The most distinctive residue of the site was a helical glutamate whose partners in the starting model included the backbones of three consecutive binder residues. It belonged to the target, a LemA family protein from Thermodesulfobacteriota, possibly represented here by a single domain. The binder was a 120-residue nanobody, numbered sequentially along its chain rather than by an antibody convention.

Target sequence: MTKRWLWVPVWLCLVPALTGCGYNAMQQQEEAVFKAWADVEATLQRRSDLIANLVETVKAYAAHEQQTLQQVVEARAGAGAVKLSPEELAKPGAMERLRHAQGELSSALSRLMVVVENYPDLKANQNFLDLQNQLEGTENRINVARRRYNQAVETFNGSIRRFPNSLTNSFMLHLERKEYFKAEEGAKSAPKVKF

Starting design: QVQLQESGGGLVQPGGSLRLSCAASGSISSINLMGWYRQTPGNQRELVATITTDGTTNYADSLKGRFTISRENAENTVYLQMNSLKPEDTAIYYCKYRPFGEYAILPDYWGQGTQVTVSS

In silico complex, binder last:
Amino acid sequence: MTKRWLWVPVWLCLVPALTGCGYNAMQQQEEAVFKAWADVEATLQRRSDLIANLVETVKAYAAHEQQTLQQVVEARAGAGAVKLSPEELAKPGAMERLRHAQGELSSALSRLMVVVENYPDLKANQNFLDLQNQLEGTENRINVARRRYNQAVETFNGSIRRFPNSLTNSFMLHLERKEYFKAEEGAKSAPKVKF
Amino acid sequence: QVQLQESGGGLVQPGGSLRLSCAASGSISSINLMGWYRQTPGNQRELVATITTDGTTNYADSLKGRFTISRENAENTVYLQMNSLKPEDTAIYYCKYRPFGEYAILPDYWGQGTQVTVSS
Repeated sequence: MTKRWLWVPVWLCLVPALTGCGYNAMQQQEEAVFKAWADVEATLQRRSDLIANLVETVKAYAAHEQQTLQQVVEARAGAGAVKLSPEELAKPGAMERLRHAQGELSSALSRLMVVVENYPDLKANQNFLDLQNQLEGTENRINVARRRYNQAVETFNGSIRRFPNSLTNSFMLHLERKEYFKAEEGAKSAPKVKF
Repeated sequence: QVQLQESGGGLVQPGGSLRLSCAASGSISSINLMGWYRQTPGNQRELVATITTDGTTNYADSLKGRFTISRENAENTVYLQMNSLKPEDTAIYYCKYRPFGEYAILPDYWGQGTQVTVSS
């Protein structure tokens, strides 16, 4: 008769304790990291698509620049090959591989833009100008997505270290810290007085 | 924000040499293109030379061999060595800086220009 009543107080204490220990919250925060990362990947894919269109536009005006164009095509393929699984977001070197591959693409683009300077008709082409403007816009969109990802990572990483969540994580969930998607270390500015 | 400081212009006799410099300060991207353009009155700016952070150079065909561009990445400074100067090289020389963001091409920045005059 009274056995079901004795378990009701236990269940009432257990549910608040689990929510107070952060069991569900840490998992929700991890999912927020994964969602924010998917947004980062979508913005990087958009950049990759714009670069493919840029290459085709430049090829129409500067067919002789095959080596430079091929370098961009290869760097784009290399950047696209670096896809981070949810598990890889916790791995120390994986984010640096992504940043390196994207940096190689940026370098190849800069070399292509050197070549473009020799083609005034291309520089005046409306399709080229539209693609350049859209590429300029992707920096802001990627940076917004990156900041949202890093905010989610900060919340998650901080959450799994704080008492009592840290005990729950150590004994039950075993969640790992996620790597930040860091911006390029601050702009390298020349000291103004070094001229 | 990026500020460009040009120097090295002036008056020189035909056959002489000048060395232009341009120092970029402020928020400088790790990957960028710097270079020189020139403009005479009533004409559009024309390419002289550009150089990327990794050292890739580009020159206007008519100036190849007489002008040499170089850069000092640690100081974000680009140099244009102009040799065998001719009266037709007289122009205002502008420094250009094009940053590349981590993921995008960003707008150009231009210096105020430095006058180069080649006259007998």

All structures and outcomes were computed rather than measured, so every statement about binding is a prediction drawn from a modelled interface.

That glutamate, Glu139, was hydrogen-bonded to the backbone of residues 102 to 104 in the binder's third complementarity-determining region (CDR3). CDR2 lay against the target's Arg111, Val114 and Asn118, while the binder's Tyr37, Lys96 and Arg98 converged on the target's Glu117. In each round, a script made one edit to the best design so far, here called the working design.

The first round changed proline 107 to glutamate in CDR3, and the computed result was weaker binding. Pro107 had only grazed the target's Glu136, and the variant could not be placed reliably on the target. Putting one carboxylate near another may have been costly, as may losing the proline's restraint on the loop. Pro107 was retained.

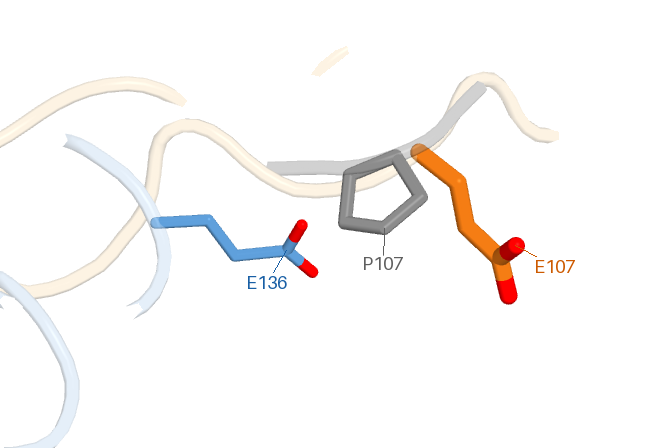
Proline 107 to glutamate beside the target's Glu136, with the old side chain in gray, the new one in orange and target residues in blue. Only one of the repeated predictions is pictured each time, with dashes for its possible hydrogen bonds; the discussion ignores those that don't recur across predictions.

The next edit, tyrosine 103 to glutamine in CDR3, was predicted to weaken the association. Tyr103 had rested against the target's Leu44, Arg47, Gln102, Ile142 and Phe181, with backbone hydrogen bonds to Arg47 and Glu139. The variant had no dependable binding geometry. Glutamine could in principle make the same backbone bonds, which suggested that the broad aromatic ring mattered. The edit was discarded.

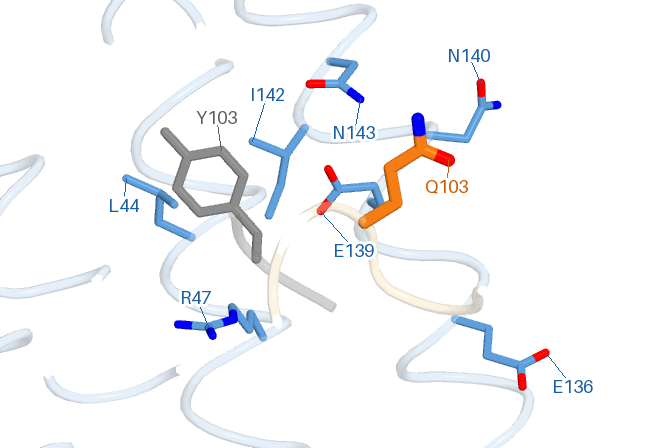
Tyrosine 103 to glutamine, laid onto the earlier pose among the target's Leu44, Arg47, Glu139 and Ile142.

With aspartate 54 changed to glutamate in CDR2, affinity was estimated to be lower than that of the working design. Asp54 had formed a salt bridge with the target's Arg111, whereas the variant's position on the target was uncertain. Since the charge was conserved, the extra methylene may have put the carboxylate at a less suitable distance. Asp54 stayed.

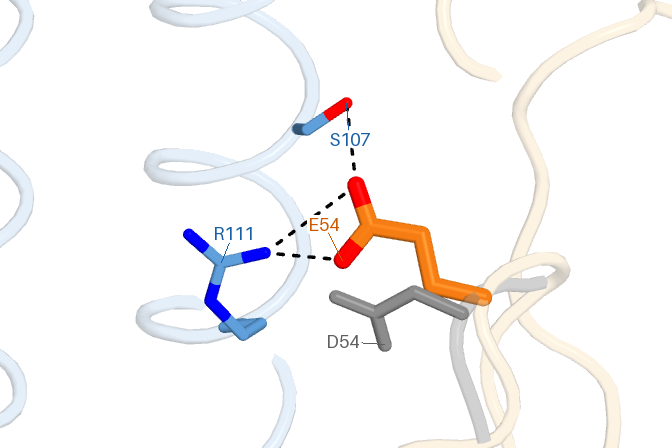
Aspartate 54 to glutamate near the target's Ser107 and Arg111.

Changing asparagine 58 to serine, also in CDR2, gave a variant predicted to bind better. Asn58 had touched the target's Val114 and hydrogen-bonded to both its backbone and Asn118. Serine kept only the bond to Asn118. Elsewhere, the binder's Leu47 reached Asn118, Glu102 gained a salt bridge with the target's Arg146, and Tyr103 came against Glu139, although Arg98 lost its salt bridge with Glu117. A smaller side chain may have let the binder settle more comfortably against the helix. This variant became the working design.

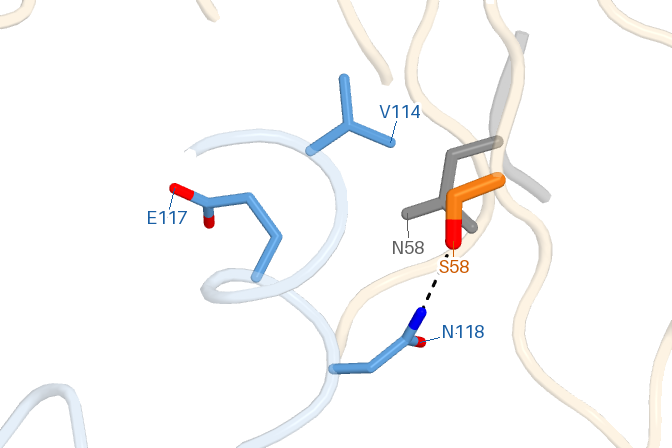
Asparagine 58 to serine beside the target's Val114, Glu117 and Asn118.

Once isoleucine 105 was changed to proline in CDR3, binding was expected to increase greatly. Isoleucine had leaned on the target's Met113, whereas proline met Leu109 and Leu135. Its compact nonpolar ring plausibly suited these leucines while holding the loop in a useful shape. The gain came despite lost contacts between the binder's Ile31, Tyr103 and Ala104 and the target's Ser107, Gln102 and Glu139, respectively. Pro105 was carried forward alongside Ser58.

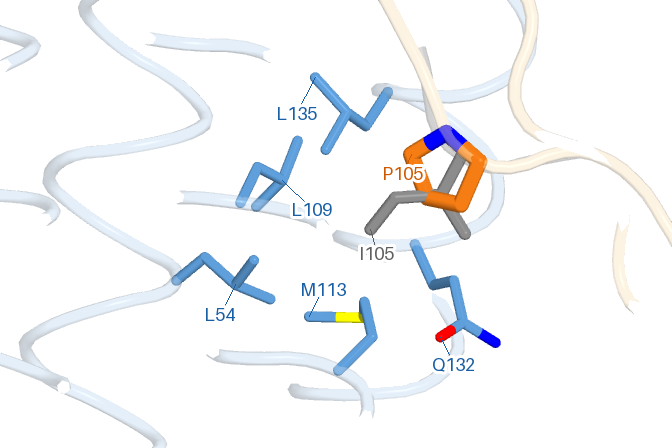
Isoleucine 105 to proline among the target's Leu109, Met113, Gln132 and Leu135.

For glutamate 102 to valine in CDR3, the calculation gave much weaker binding. Glu102 had formed the salt bridge with Arg146, lain against the target's loop residues Ala183 and Glu184, and hydrogen-bonded to the backbone of the latter. Its own backbone had bonded to Ser106 and Glu139 of the target. No reliable arrangement emerged for the variant. Valine removed a possible repulsion from Glu184, but the carboxylate's favorable interactions apparently counted for more. The edit was dropped.

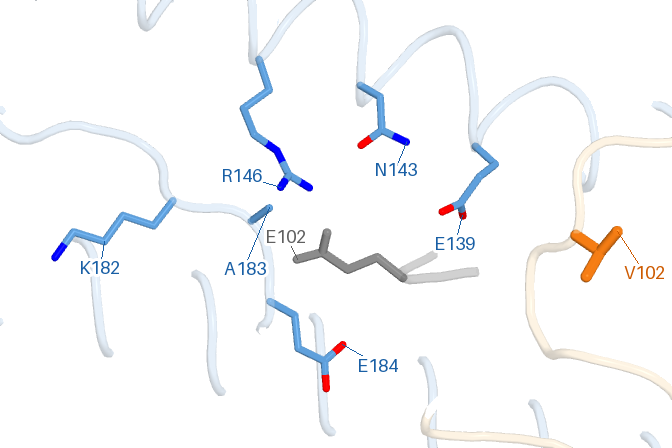
Glutamate 102 to valine, laid onto the earlier pose near the target's Glu139, Arg146, Ala183 and Glu184.

The following round changed glutamate 102 to isoleucine, which was predicted to weaken the association sharply. Again the complex could not be modelled with confidence. Like valine, isoleucine could neither pair with Arg146 nor accept a side-chain hydrogen bond from the target's loop, and its additional carbon evidently did not compensate. Glu102 remained.

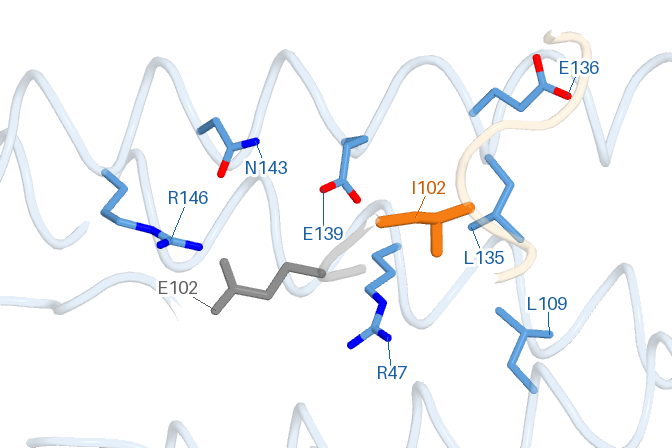
Glutamate 102 to isoleucine, laid onto the earlier pose near the target's Glu139, Asn143 and Arg146.

Tyrosine 103 to glutamine was then tried with Ser58 and Pro105 in place, and the estimated affinity was far below that of the working design. Tyrosine had been seated against the target's Leu44, Arg47, Glu139 and Ile142. With glutamine, the binder adopted a different pose in which residue 103 merely brushed the target's His100. The ring thus seemed to help fix where the binder docked, and it was kept.

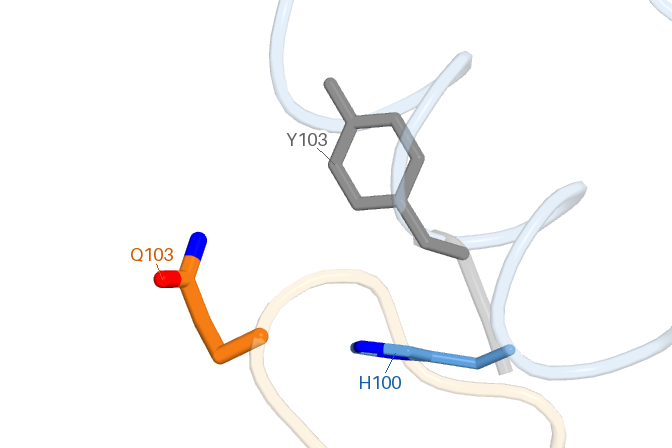
Tyrosine 103 to glutamine near the target's His100, with the old binder laid onto the new pose.

Changing isoleucine 31 to threonine in CDR1 gave a variant predicted to bind about as well as the working design. Ile31 had made only glancing contact with the target's Ser107 and Ser110, and threonine found no consistent partner. The pose shifted, separating the binder's Leu47 from Glu117 and breaking the salt bridge between Asp54 and Arg111. The contacts did not explain why these losses cost so little. The edit was not adopted.

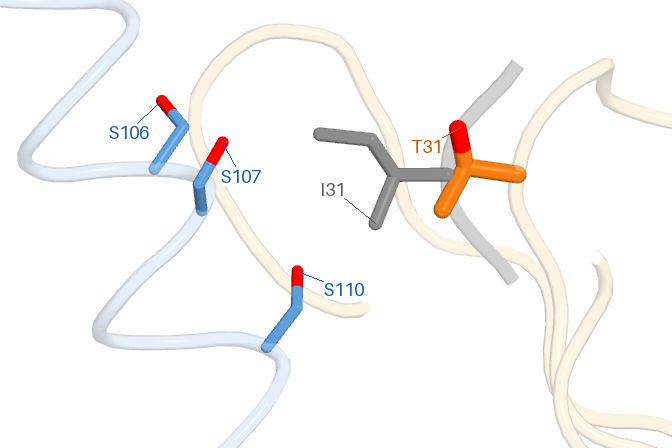
Isoleucine 31 to threonine beside the target's Ser106, Ser107 and Ser110.

When serine 58 was changed to alanine in CDR2, binding was expected to increase. In the working design, serine had touched the target's Val114 and hydrogen-bonded to Asn118, and alanine kept only the Val114 contact. A methyl group suits a valine neighbor, and the hydroxyl's bond may not have repaid the cost of shedding water. From asparagine through serine to alanine, the predictions had favored a progressively smaller residue. Ala58 joined Pro105 in the working design.

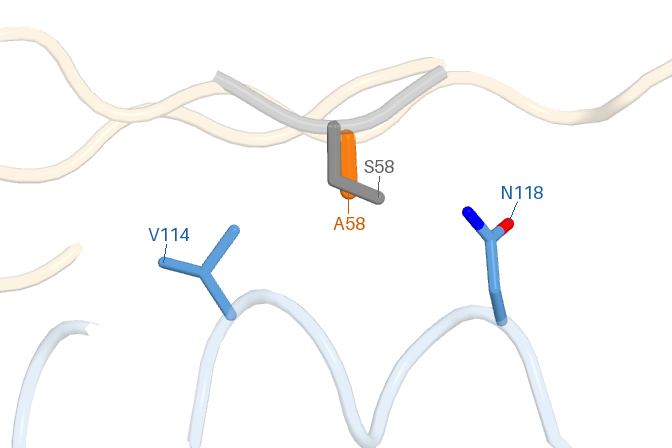
Serine 58 to alanine beside the target's Val114 and Asn118.

The computed effect of tyrosine 103 to proline in CDR3 was weaker binding. Tyr103 had retained its four neighbors and its backbone bonds, and now also hydrogen-bonded to the target's Arg146. The proline variant docked differently, with residue 103 just skimming the target's His100. Proline lacks a backbone amide hydrogen, but the similar behavior of glutamine pointed to loss of the aromatic side chain as the shared cause. The edit was set aside.

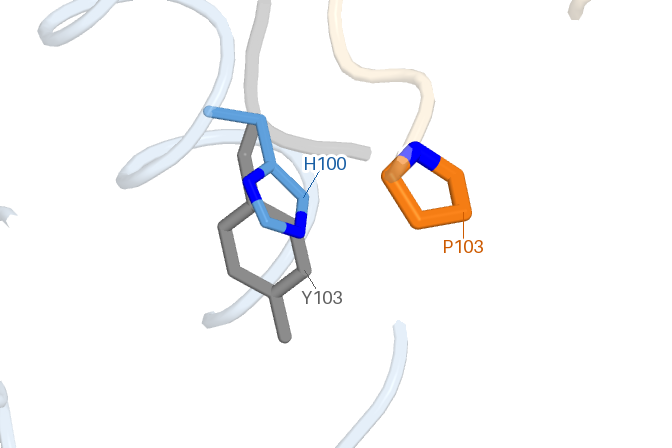
Tyrosine 103 to proline near the target's His100, with the old binder laid onto the new pose.

Threonine 53 to leucine, in CDR2, was predicted to weaken the association. Thr53 had touched Ala190 in a target loop, whereas leucine made no lasting contact. The binder's Leu33 and Thr52 gained contacts with Ser110 and Arg111, respectively, but Thr50 lost Glu117 and Asp54 fitted less closely against Arg111. The larger side chain may have disturbed the seating of CDR2. Thr53 was retained.

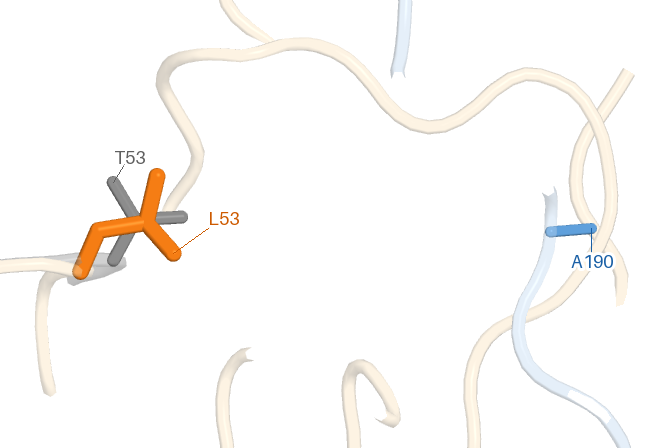
Threonine 53 to leucine near the target's Ala190.

With threonine 56 changed to isoleucine in CDR2, the estimated affinity was lower than that of the working design. Both side chains lay against the target's Arg111, but the binder's Asp54 again lost its close fit to that arginine. A bulkier, wholly nonpolar neighbor may have been less compatible with the charged pair. The working design was unchanged.

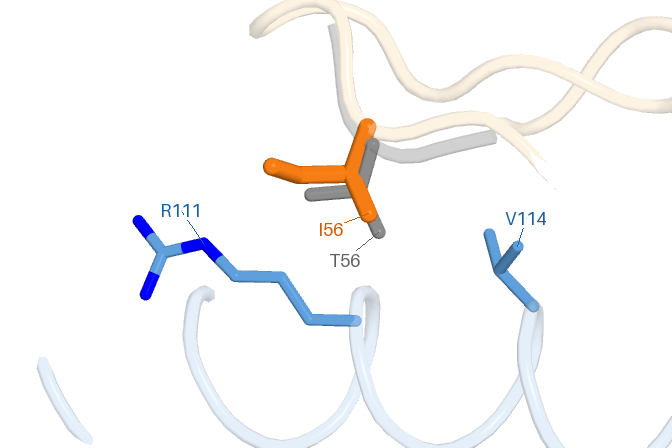
Threonine 56 to isoleucine beside the target's Arg111 and Val114.

Changing isoleucine 31 to valine in CDR1 gave a variant predicted to bind far worse. Ile31 now rested on the target's Ser106, and valine held no persistent contact. The pose shifted, taking the binder's Leu33 away from Met113 and both Leu47 and Thr50 away from Glu117. Lost length alone could not account for this, since the similarly sized threonine had been tolerated in an earlier working design, and the difference remained unexplained. Ile31 stayed.

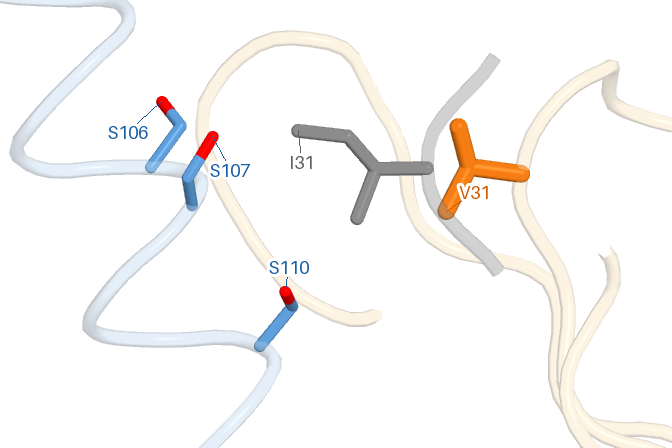
Isoleucine 31 to valine beside the target's Ser106, Ser107 and Ser110.

When proline 105 was changed back to isoleucine in CDR3, binding was expected to decrease greatly. Proline had lain against the target's Leu135, whereas isoleucine turned to Leu109 and Met113. The adjacent Ala104 also left Leu135, meeting Glu136 and Glu139 instead. This reversal supported the inference that proline shaped the loop to engage Leu135, and Pro105 was kept.

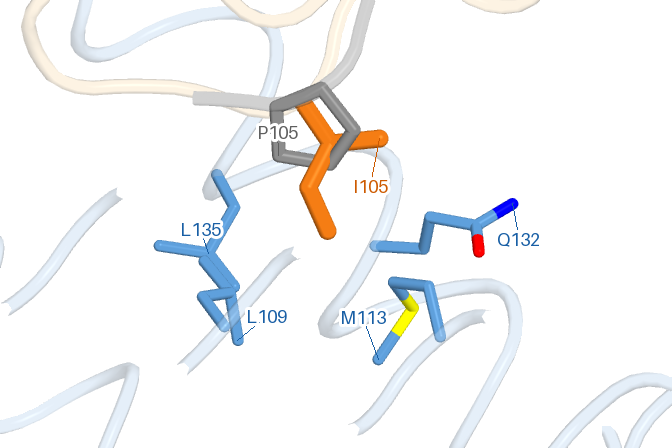
Proline 105 to isoleucine among the target's Leu109, Met113, Gln132 and Leu135.

The best design overall therefore differed from the start at two positions, asparagine 58 to alanine and isoleucine 105 to proline. It was predicted to bind far better than the starting design, and its interface was modelled with confidence.

Final design: QVQLQESGGGLVQPGGSLRLSCAASGSISSINLMGWYRQTPGNQRELVATITTDGTTAYADSLKGRFTISRENAENTVYLQMNSLKPEDTAIYYCKYRPFGEYAPLPDYWGQGTQVTVSS

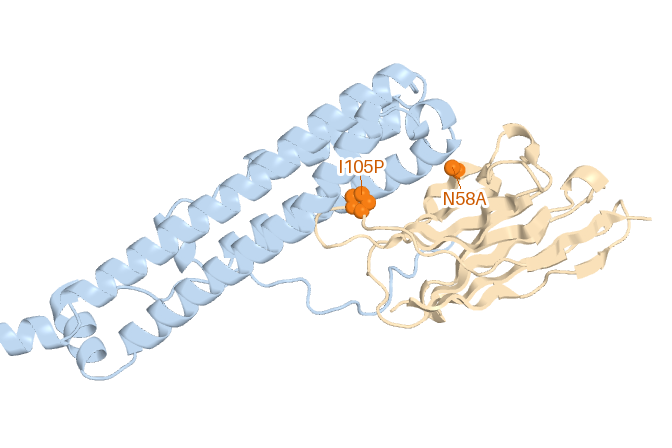
The whole final complex, with the target in pale blue, the binder in pale orange, and the changed side chains Ala58 and Pro105 as orange spheres.

For this target, the predictions favored an interface carried largely by CDR3: a glutamate at 102 to pair with Arg146, a tyrosine at 103 against Leu44, Arg47 and Ile142, and a proline at 105 against Leu135, with the loop's backbone bonded to Glu139. In CDR2 they favored a small nonpolar residue at 58 beside Val114, a short acidic one at 54 for Arg111, and threonines at 53 and 56. The binder's Tyr37 and Lys96 engaged Glu117, and Phe100 covered Leu109, Ser110 and Met113, although none of these three binder residues was varied. The predictions argued against branched hydrophobic residues at 102 or 105, loss of the aromatic ring at 103, larger aliphatic residues at 53 or 56, a longer acid at 54, valine at 31, and a glutamate at 107 next to the target's Glu136.